# Nanobody design against an Elusimicrobiota phosphate transport regulator

A helical surface crowded with acidic and basic side chains, with a few aliphatic residues among them, poses a chemical problem: a binder must cover the nonpolar carbon while compensating any charges it strips of water. The site on this phosphate transport regulator, from unclassified Elusimicrobiota, was such a surface. All structures and outcomes here were predicted, with no experiment behind them.

Target sequence, possibly one domain of the protein: MAFNFMPKEEKFFDFLTQQALNLTRAAEYFKAAVKDGVLDEAEVKKMRDLEHEGDTLAHEITDMLNRTFITPIDREDIYALANSLDDVLDLLNAMANRIKLYKIKPNDEYFAQFIDLLDQSAASLAKAVEHLHDTKRARRVLDHCIEVNRLENLGDAVREKAISHLFENEKDPMAVIKWKEIYETAEGALDKCEHVAKLIESILVKHG

Starting nanobody (VHH): EVQLVESGGGLVQAGGSLRLSCVASGIISKRSALAWYRQPPGNERDWVATIALGLTEYADSVKGRFTVSRDNAKNTLYLQMNSLEPEDTATYYCWDLRDDIWGQGTLVTVSS

In silico complex, binder last:
Amino acid sequence: MAFNFMPKEEKFFDFLTQQALNLTRAAEYFKAAVKDGVLDEAEVKKMRDLEHEGDTLAHEITDMLNRTFITPIDREDIYALANSLDDVLDLLNAMANRIKLYKIKPNDEYFAQFIDLLDQSAASLAKAVEHLHDTKRARRVLDHCIEVNRLENLGDAVREKAISHLFENEKDPMAVIKWKEIYETAEGALDKCEHVAKLIESILVKHG
Amino acid sequence: EVQLVESGGGLVQAGGSLRLSCVASGIISKRSALAWYRQPPGNERDWVATIALGLTEYADSVKGRFTVSRDNAKNTLYLQMNSLEPEDTATYYCWDLRDDIWGQGTLVTVSS
């Protein structure tokens, strides 16, 4: 009988990579829905399905940690990375739910800018996670983490412009409250991406 | 497949200016983040500037002297470098973050 010969440490990185790729799929889907101006029941359900896939991957990582005596990197770092990636996905799902709950159209220019930045941050994070196990690619991993931080800085600038524009031009206080909350959740998702990047940087330092 | 080609490098005296170009051989998304990095001789690669959605950010060492811009119609990223110093001597690379594609680099040498 032939058994799977893949080392357990590769399985941890495989699950983390799948988690990061799932995040990129969610970001791409959300970006397409926002571009089309459609975030109805079907789109929100798809976002929830992707969030459930992320939850399943996070549980697989936790179960594997409970069954594994020796891990390829600090156990606490594996937990932190898995949870932080899941937190980004949760924030995407929360934004989709709030747009539906508030019954507003996702055709806002600033919101689209946030979602574009988030899509690019998710893609960079996936590249960083995908190569995290390979010491020969440590420089490339670091470059992606640095750019996630730069994208978050740009997101801060978008948030300031969006809030300023909202207070100057929106006459309905209820719309101001709704959009301000949505903009801050979107910027919060970029902040969480930066947190993931800083965690990856810390892991690289420990391994270097 | 997208390929990035840098140009405009060369030898310049301290205090001078150069304009670097990075031309894509395919279509780059208007919203793709693009960046300039540089590698001084014998040193590690350093971040210089990032542009996304018309928003820009610069390393402290080049702020106020360098300006990044892009022309989406020409699929071209630019770096205008003013008040050049010998410490700016490096091979300059452009990077398309989403596609993880780097150019081959263009050498800038600033003489004292």

Residues were numbered sequentially along each chain, not by an antibody scheme. Every mutation was in the binder, and each design was compared with the parent sequence, meaning the best so far. The starting nanobody could not be placed reliably on the target.

1. A33S added a hydroxyl to a CDR1 alanine with no assignable contacts. The predicted effect was negative. The pose stayed uncertain, so no contact explained the loss.

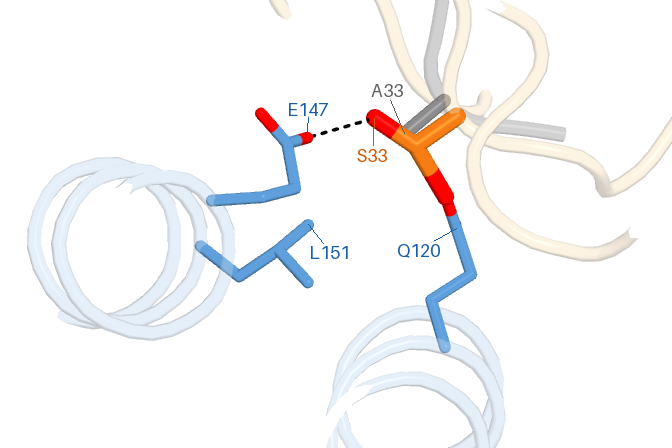
A33S near target Q120, E147 and L151, with the old side chain gray, the new one orange and target residues blue. The close-ups each come from a single predicted structure, whose polar contacts are dashed; the discussion ignores those that don't recur across predictions.

2. A52R put a long, cationic side chain in CDR2, where the alanine's partners were unknown. Predicted binding was weaker, and the nanobody still lacked a dependable placement.

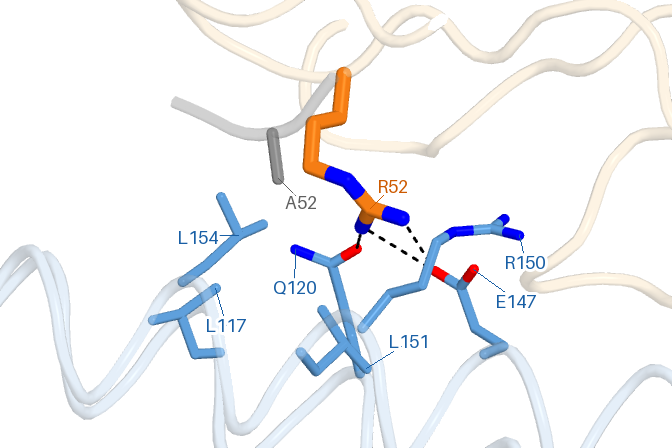
A52R with target L117, Q120, E147 and R150.

3. L55S exchanged a CDR2 leucine, also without defined contacts, for a small polar residue. The change was computed to be unfavorable, with no trustworthy structure to show why.

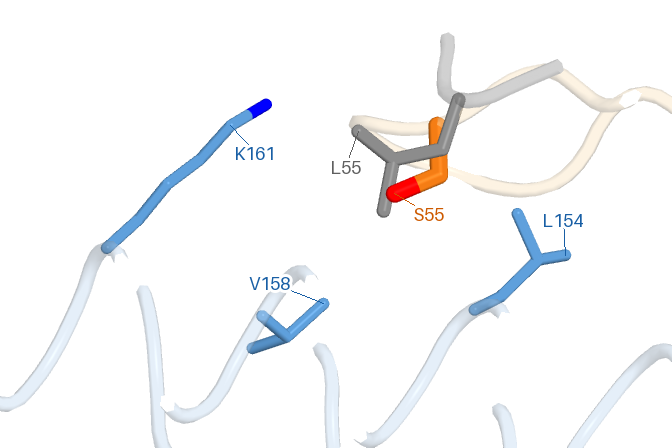
L55S with target L154, V158 and K161.

4. A33D placed a carboxylate at the CDR1 alanine, whose surroundings were unresolved. The modelled interaction got weaker, and the orientation remained unsettled.

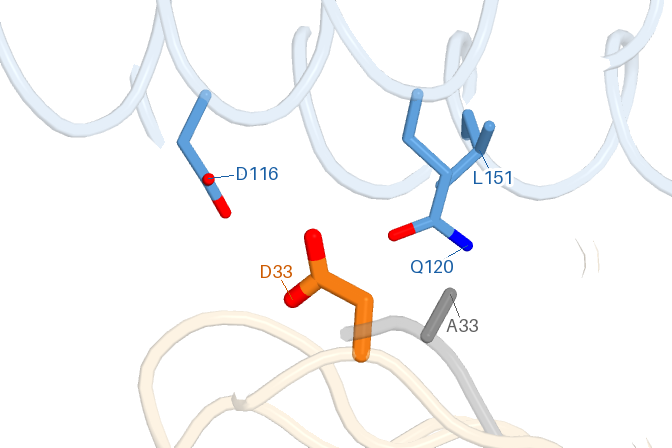
A33D with target D116, Q120 and L151.

5. T50K replaced a CDR2 threonine of unknown role with a flexible, positively charged lysine. Its predicted effect was negative, and no reliable binding mode emerged.

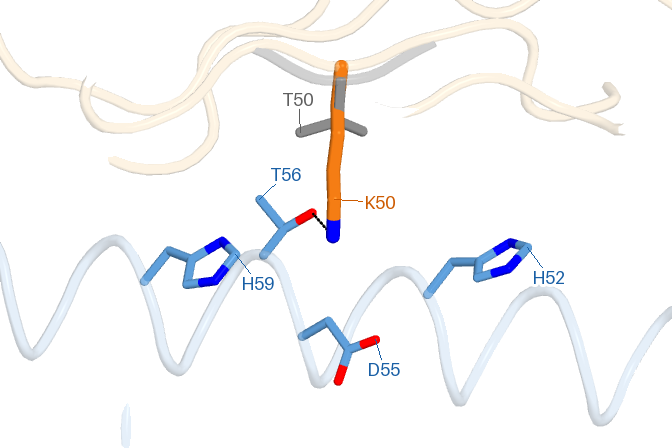
T50K with target H52, D55, T56 and H59, the old binder overlaid on the new pose.

6. L97R introduced a charge at a CDR3 leucine with no established partners. Predicted binding weakened. The geometry was again too doubtful to interpret, and the starting nanobody remained the parent sequence.

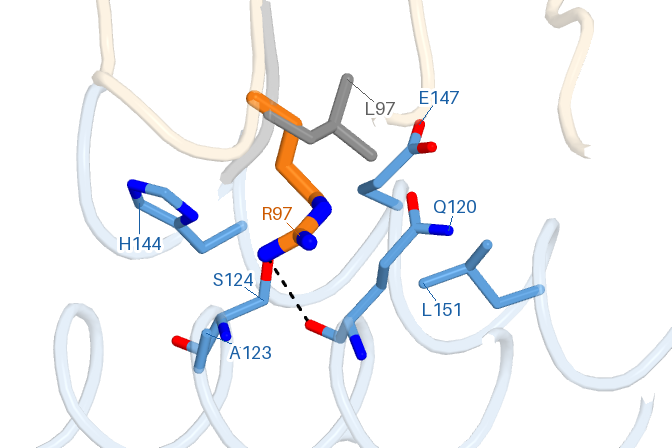
L97R with target Q120, H144, E147 and L151.

7. A52F put an aromatic ring at the CDR2 alanine, whose contacts were undefined. The modelled interface improved, and this became the parent sequence. A credible pose appeared, with F52 against target D116 and L117. The ring probably supplied a nonpolar anchor that alanine was too small, and arginine too polar, to provide.

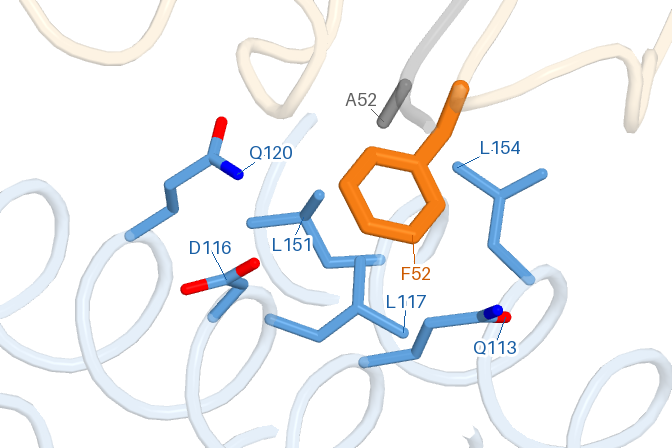
A52F with target Q113, D116, L117 and Q120.

8. L55G and E57V changed two CDR2 residues: the leucine had touched target V158, and the glutamate target N153 and L154. Together they were computed to be unfavorable. The pose became uncertain again, perhaps through lost packing or a looser loop, though neither mutation could be blamed alone.

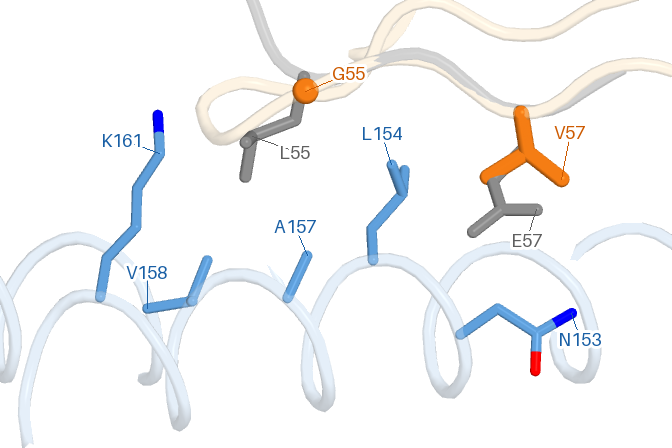
L55G and E57V overlaid on the earlier pose, with target N153, L154 and V158.

9. R98K kept the charge of a CDR3 arginine that had formed a salt bridge with target D119. Predicted binding was stronger, and K98 was carried forward. The lysine paired with both E28 and D119 of the target and lay against its Q120 and A123. Elsewhere, F52 reached target Q113, while E57 traded contact with target L154 for a salt bridge to R150 and a hydrogen bond to N153. Binder R31 lost its salt bridge to target D116. Better overall charge pairing was a plausible cause of the gain.

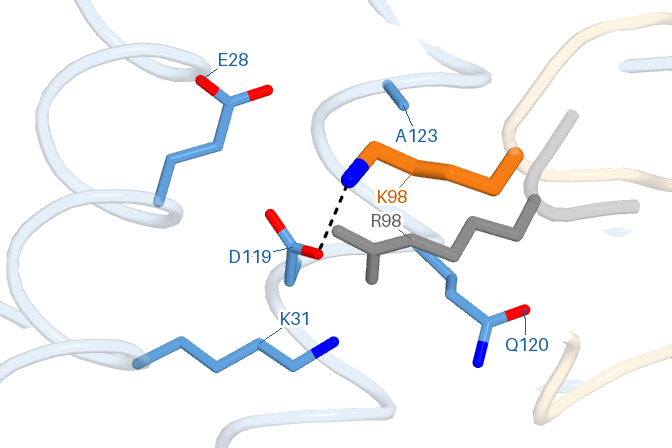
R98K with target E28, K31, D119, Q120 and A123.

10. F52L substituted a branched aliphatic chain for the ring that had covered target Q113, D116 and L117. The modelled interface deteriorated sharply. Leucine retained only L117; binder L53 also lost target Q113, and E57 its salt bridge to target R150. Although R31 and L55 regained earlier contacts, leucine seemed too short to span this patch.

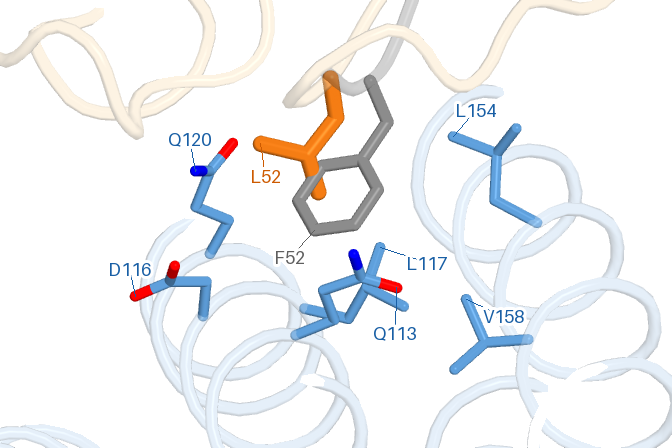
F52L with target Q113, D116, L117 and Q120.

11. L55M lengthened a CDR2 side chain that now rested on target K161. Predicted binding was much weaker. Methionine reached target L117, L154 and V158, but F52 lost target Q113, L97 lost target L151, and K98 lost target Q120. The extra local packing may have shifted the binder at the expense of the wider interface.

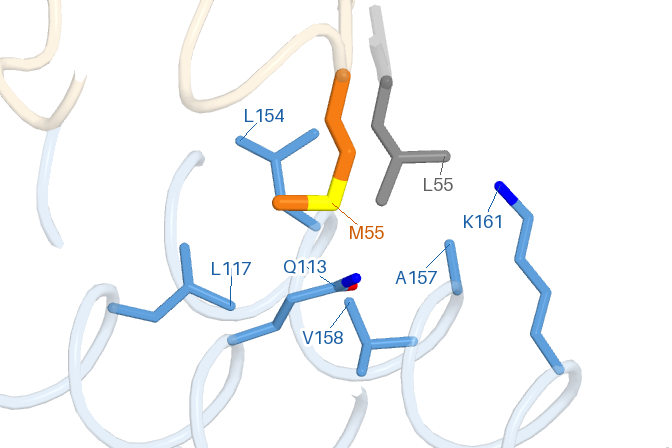
L55M with target L117, L154, V158 and K161.

12. F52M put a flexible thioether in place of the ring lying on target Q113, D116 and L117. The predicted effect was negative. Methionine touched target D116, L117 and Q120 but missed Q113. Its reach might explain a smaller penalty than leucine's, while a flat, rigid ring apparently fitted better than either.

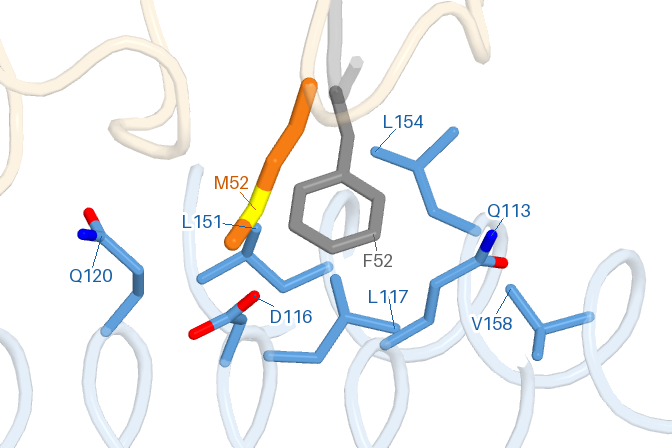
F52M with target Q113, D116, L117 and Q120.

13. K98F placed an aromatic ring where lysine had bridged target E28 and D119 and touched Q120 and A123. The modelled interaction got far weaker, and no dependable pose remained. Unlike lysine or arginine, phenylalanine offered these carboxylates no countercharge, which was the likely problem.

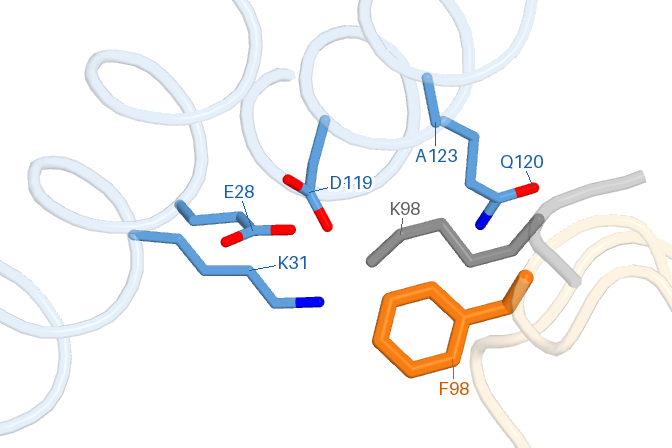
K98F with target E28, K31, D119 and Q120.

14. E57D shortened the glutamate bonded to target R150 and N153, while D100Y replaced a CDR3 aspartate that had paired with target R140 and hydrogen-bonded to H144. The combination was computed to be highly unfavorable. The binder could no longer be placed with confidence. Both salt bridges may have been disrupted, but the two effects could not be separated.

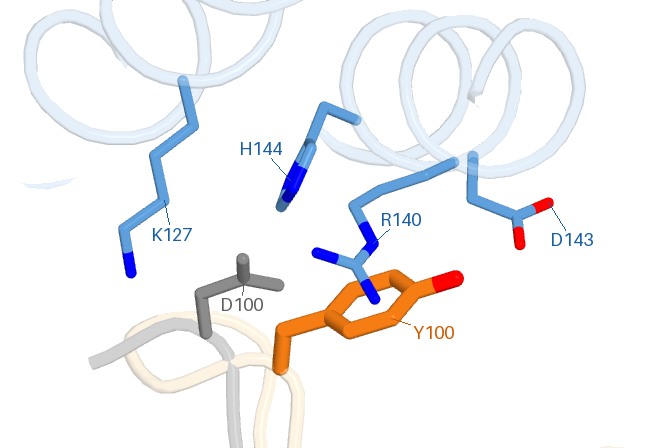
D100Y with target K127, R140, D143 and H144.

15. L55V trimmed the leucine beside target K161, and L97N put an amide where leucine had met target E147 and L151. Predicted binding fell steeply. V55 touched target L154; N97 hydrogen-bonded to target S124 and kept E147 but not L151. Binder Y37 and T50 both lost hydrogen bonds to target E147, suggesting that the pair left this carboxylate poorly satisfied.

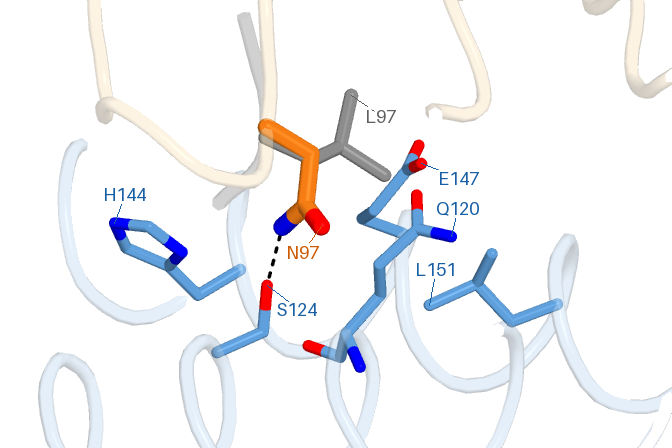
L97N with target S124, H144, E147 and L151.

16. A33Q enlarged the alanine whose backbone had hydrogen-bonded to target Q120, and L53F enlarged the CDR2 leucine against target Q113. The predicted effect was strongly negative. The complex lost its defined arrangement, possibly through crowding at either position.

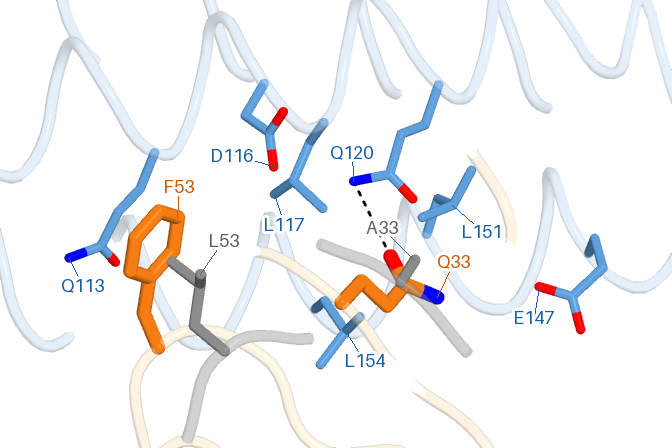
A33Q and L53F with target Q113, D116, L117 and Q120.

17. A35R brought a positive charge to a CDR1 alanine that had only grazed target E147. The modelled interface deteriorated. Arginine formed a salt bridge with E147, but T50 lost its hydrogen bond there and L97 lost target L151. K98 also gave up target E28 and sat near the like-charged target K31. The new ion pair apparently displaced more than it contributed.

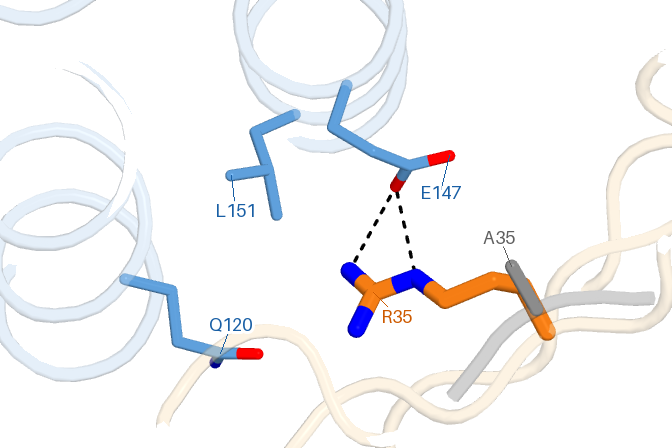
A35R with target Q120, E147 and L151.

18. R31S in CDR1 and G54S in CDR2 replaced two residues that had made no consistent contact with the target. Predicted binding was much stronger, and both mutations were kept. S31 nestled against target D116 and hydrogen-bonded to it, while a backbone hydrogen bond linked it to target Q120. S54 merely brushed target K161, and K98 lost target A123. The contacts suggested a closer CDR1 fit, but neither serine was tested alone.

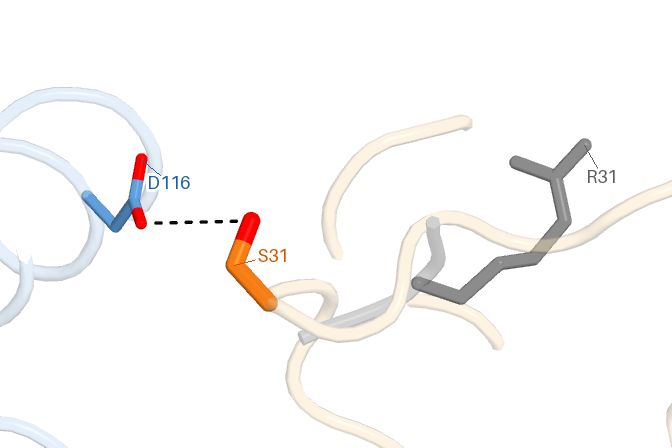
R31S with target D116, the old binder overlaid on the new pose.

Design 18 was the best overall. It carried R31S, A52F, G54S and R98K, with a confidently modelled interface and far stronger predicted binding than the start.

Final sequence: EVQLVESGGGLVQAGGSLRLSCVASGIISKSSALAWYRQPPGNERDWVATIFLSLTEYADSVKGRFTVSRDNAKNTLYLQMNSLEPEDTATYYCWDLKDDIWGQGTLVTVSS

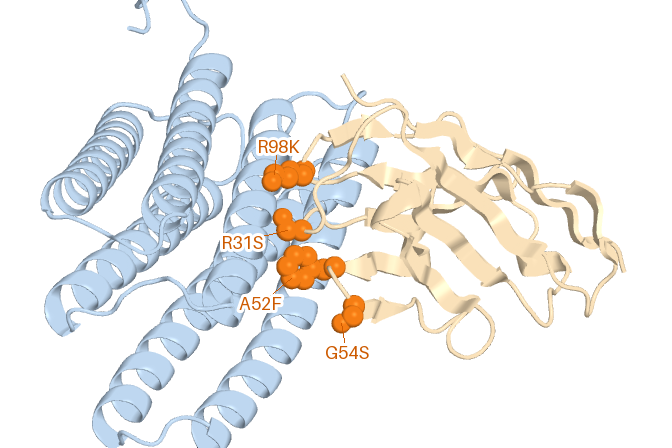
The final complex, with the target pale blue, the binder pale orange and side chains differing from the start as orange spheres.

The predictions favored an aromatic ring at binder position 52, spread over target Q113, D116 and L117; alanine, arginine, leucine and methionine all served less well. Leucines 53, 55 and 97 added packing, finally against target Q113, A157 and L151 respectively. Small CDR1 residues were preferred: S31, introduced alongside S54, and A33 beside target D116 and Q120, with A35 near target E147.

Around target E147, the favored arrangement was a set of neutral hydrogen-bond donors, binder Y37, W47 and T50, with W95 and W102 packing along the same helix. Salt bridges joined binder E57 to target R150, D100 to target R140, and R45 to target D143. Lysine was preferred at 98, although its salt bridges were not evident in the final model, where it lay against target Q120 and close to target K31.

The predictions argued against replacing A33, L55 or L97 with the residues tried, adding positive charge at 35 or 50, putting a ring at 98, or altering E57 and D100 together. A new contact alone was a poor guide: the salt bridge from binder R31 to target D116 returned in several poorer designs, and local gains at 35 and 55 came with losses across the rest of the modelled interface.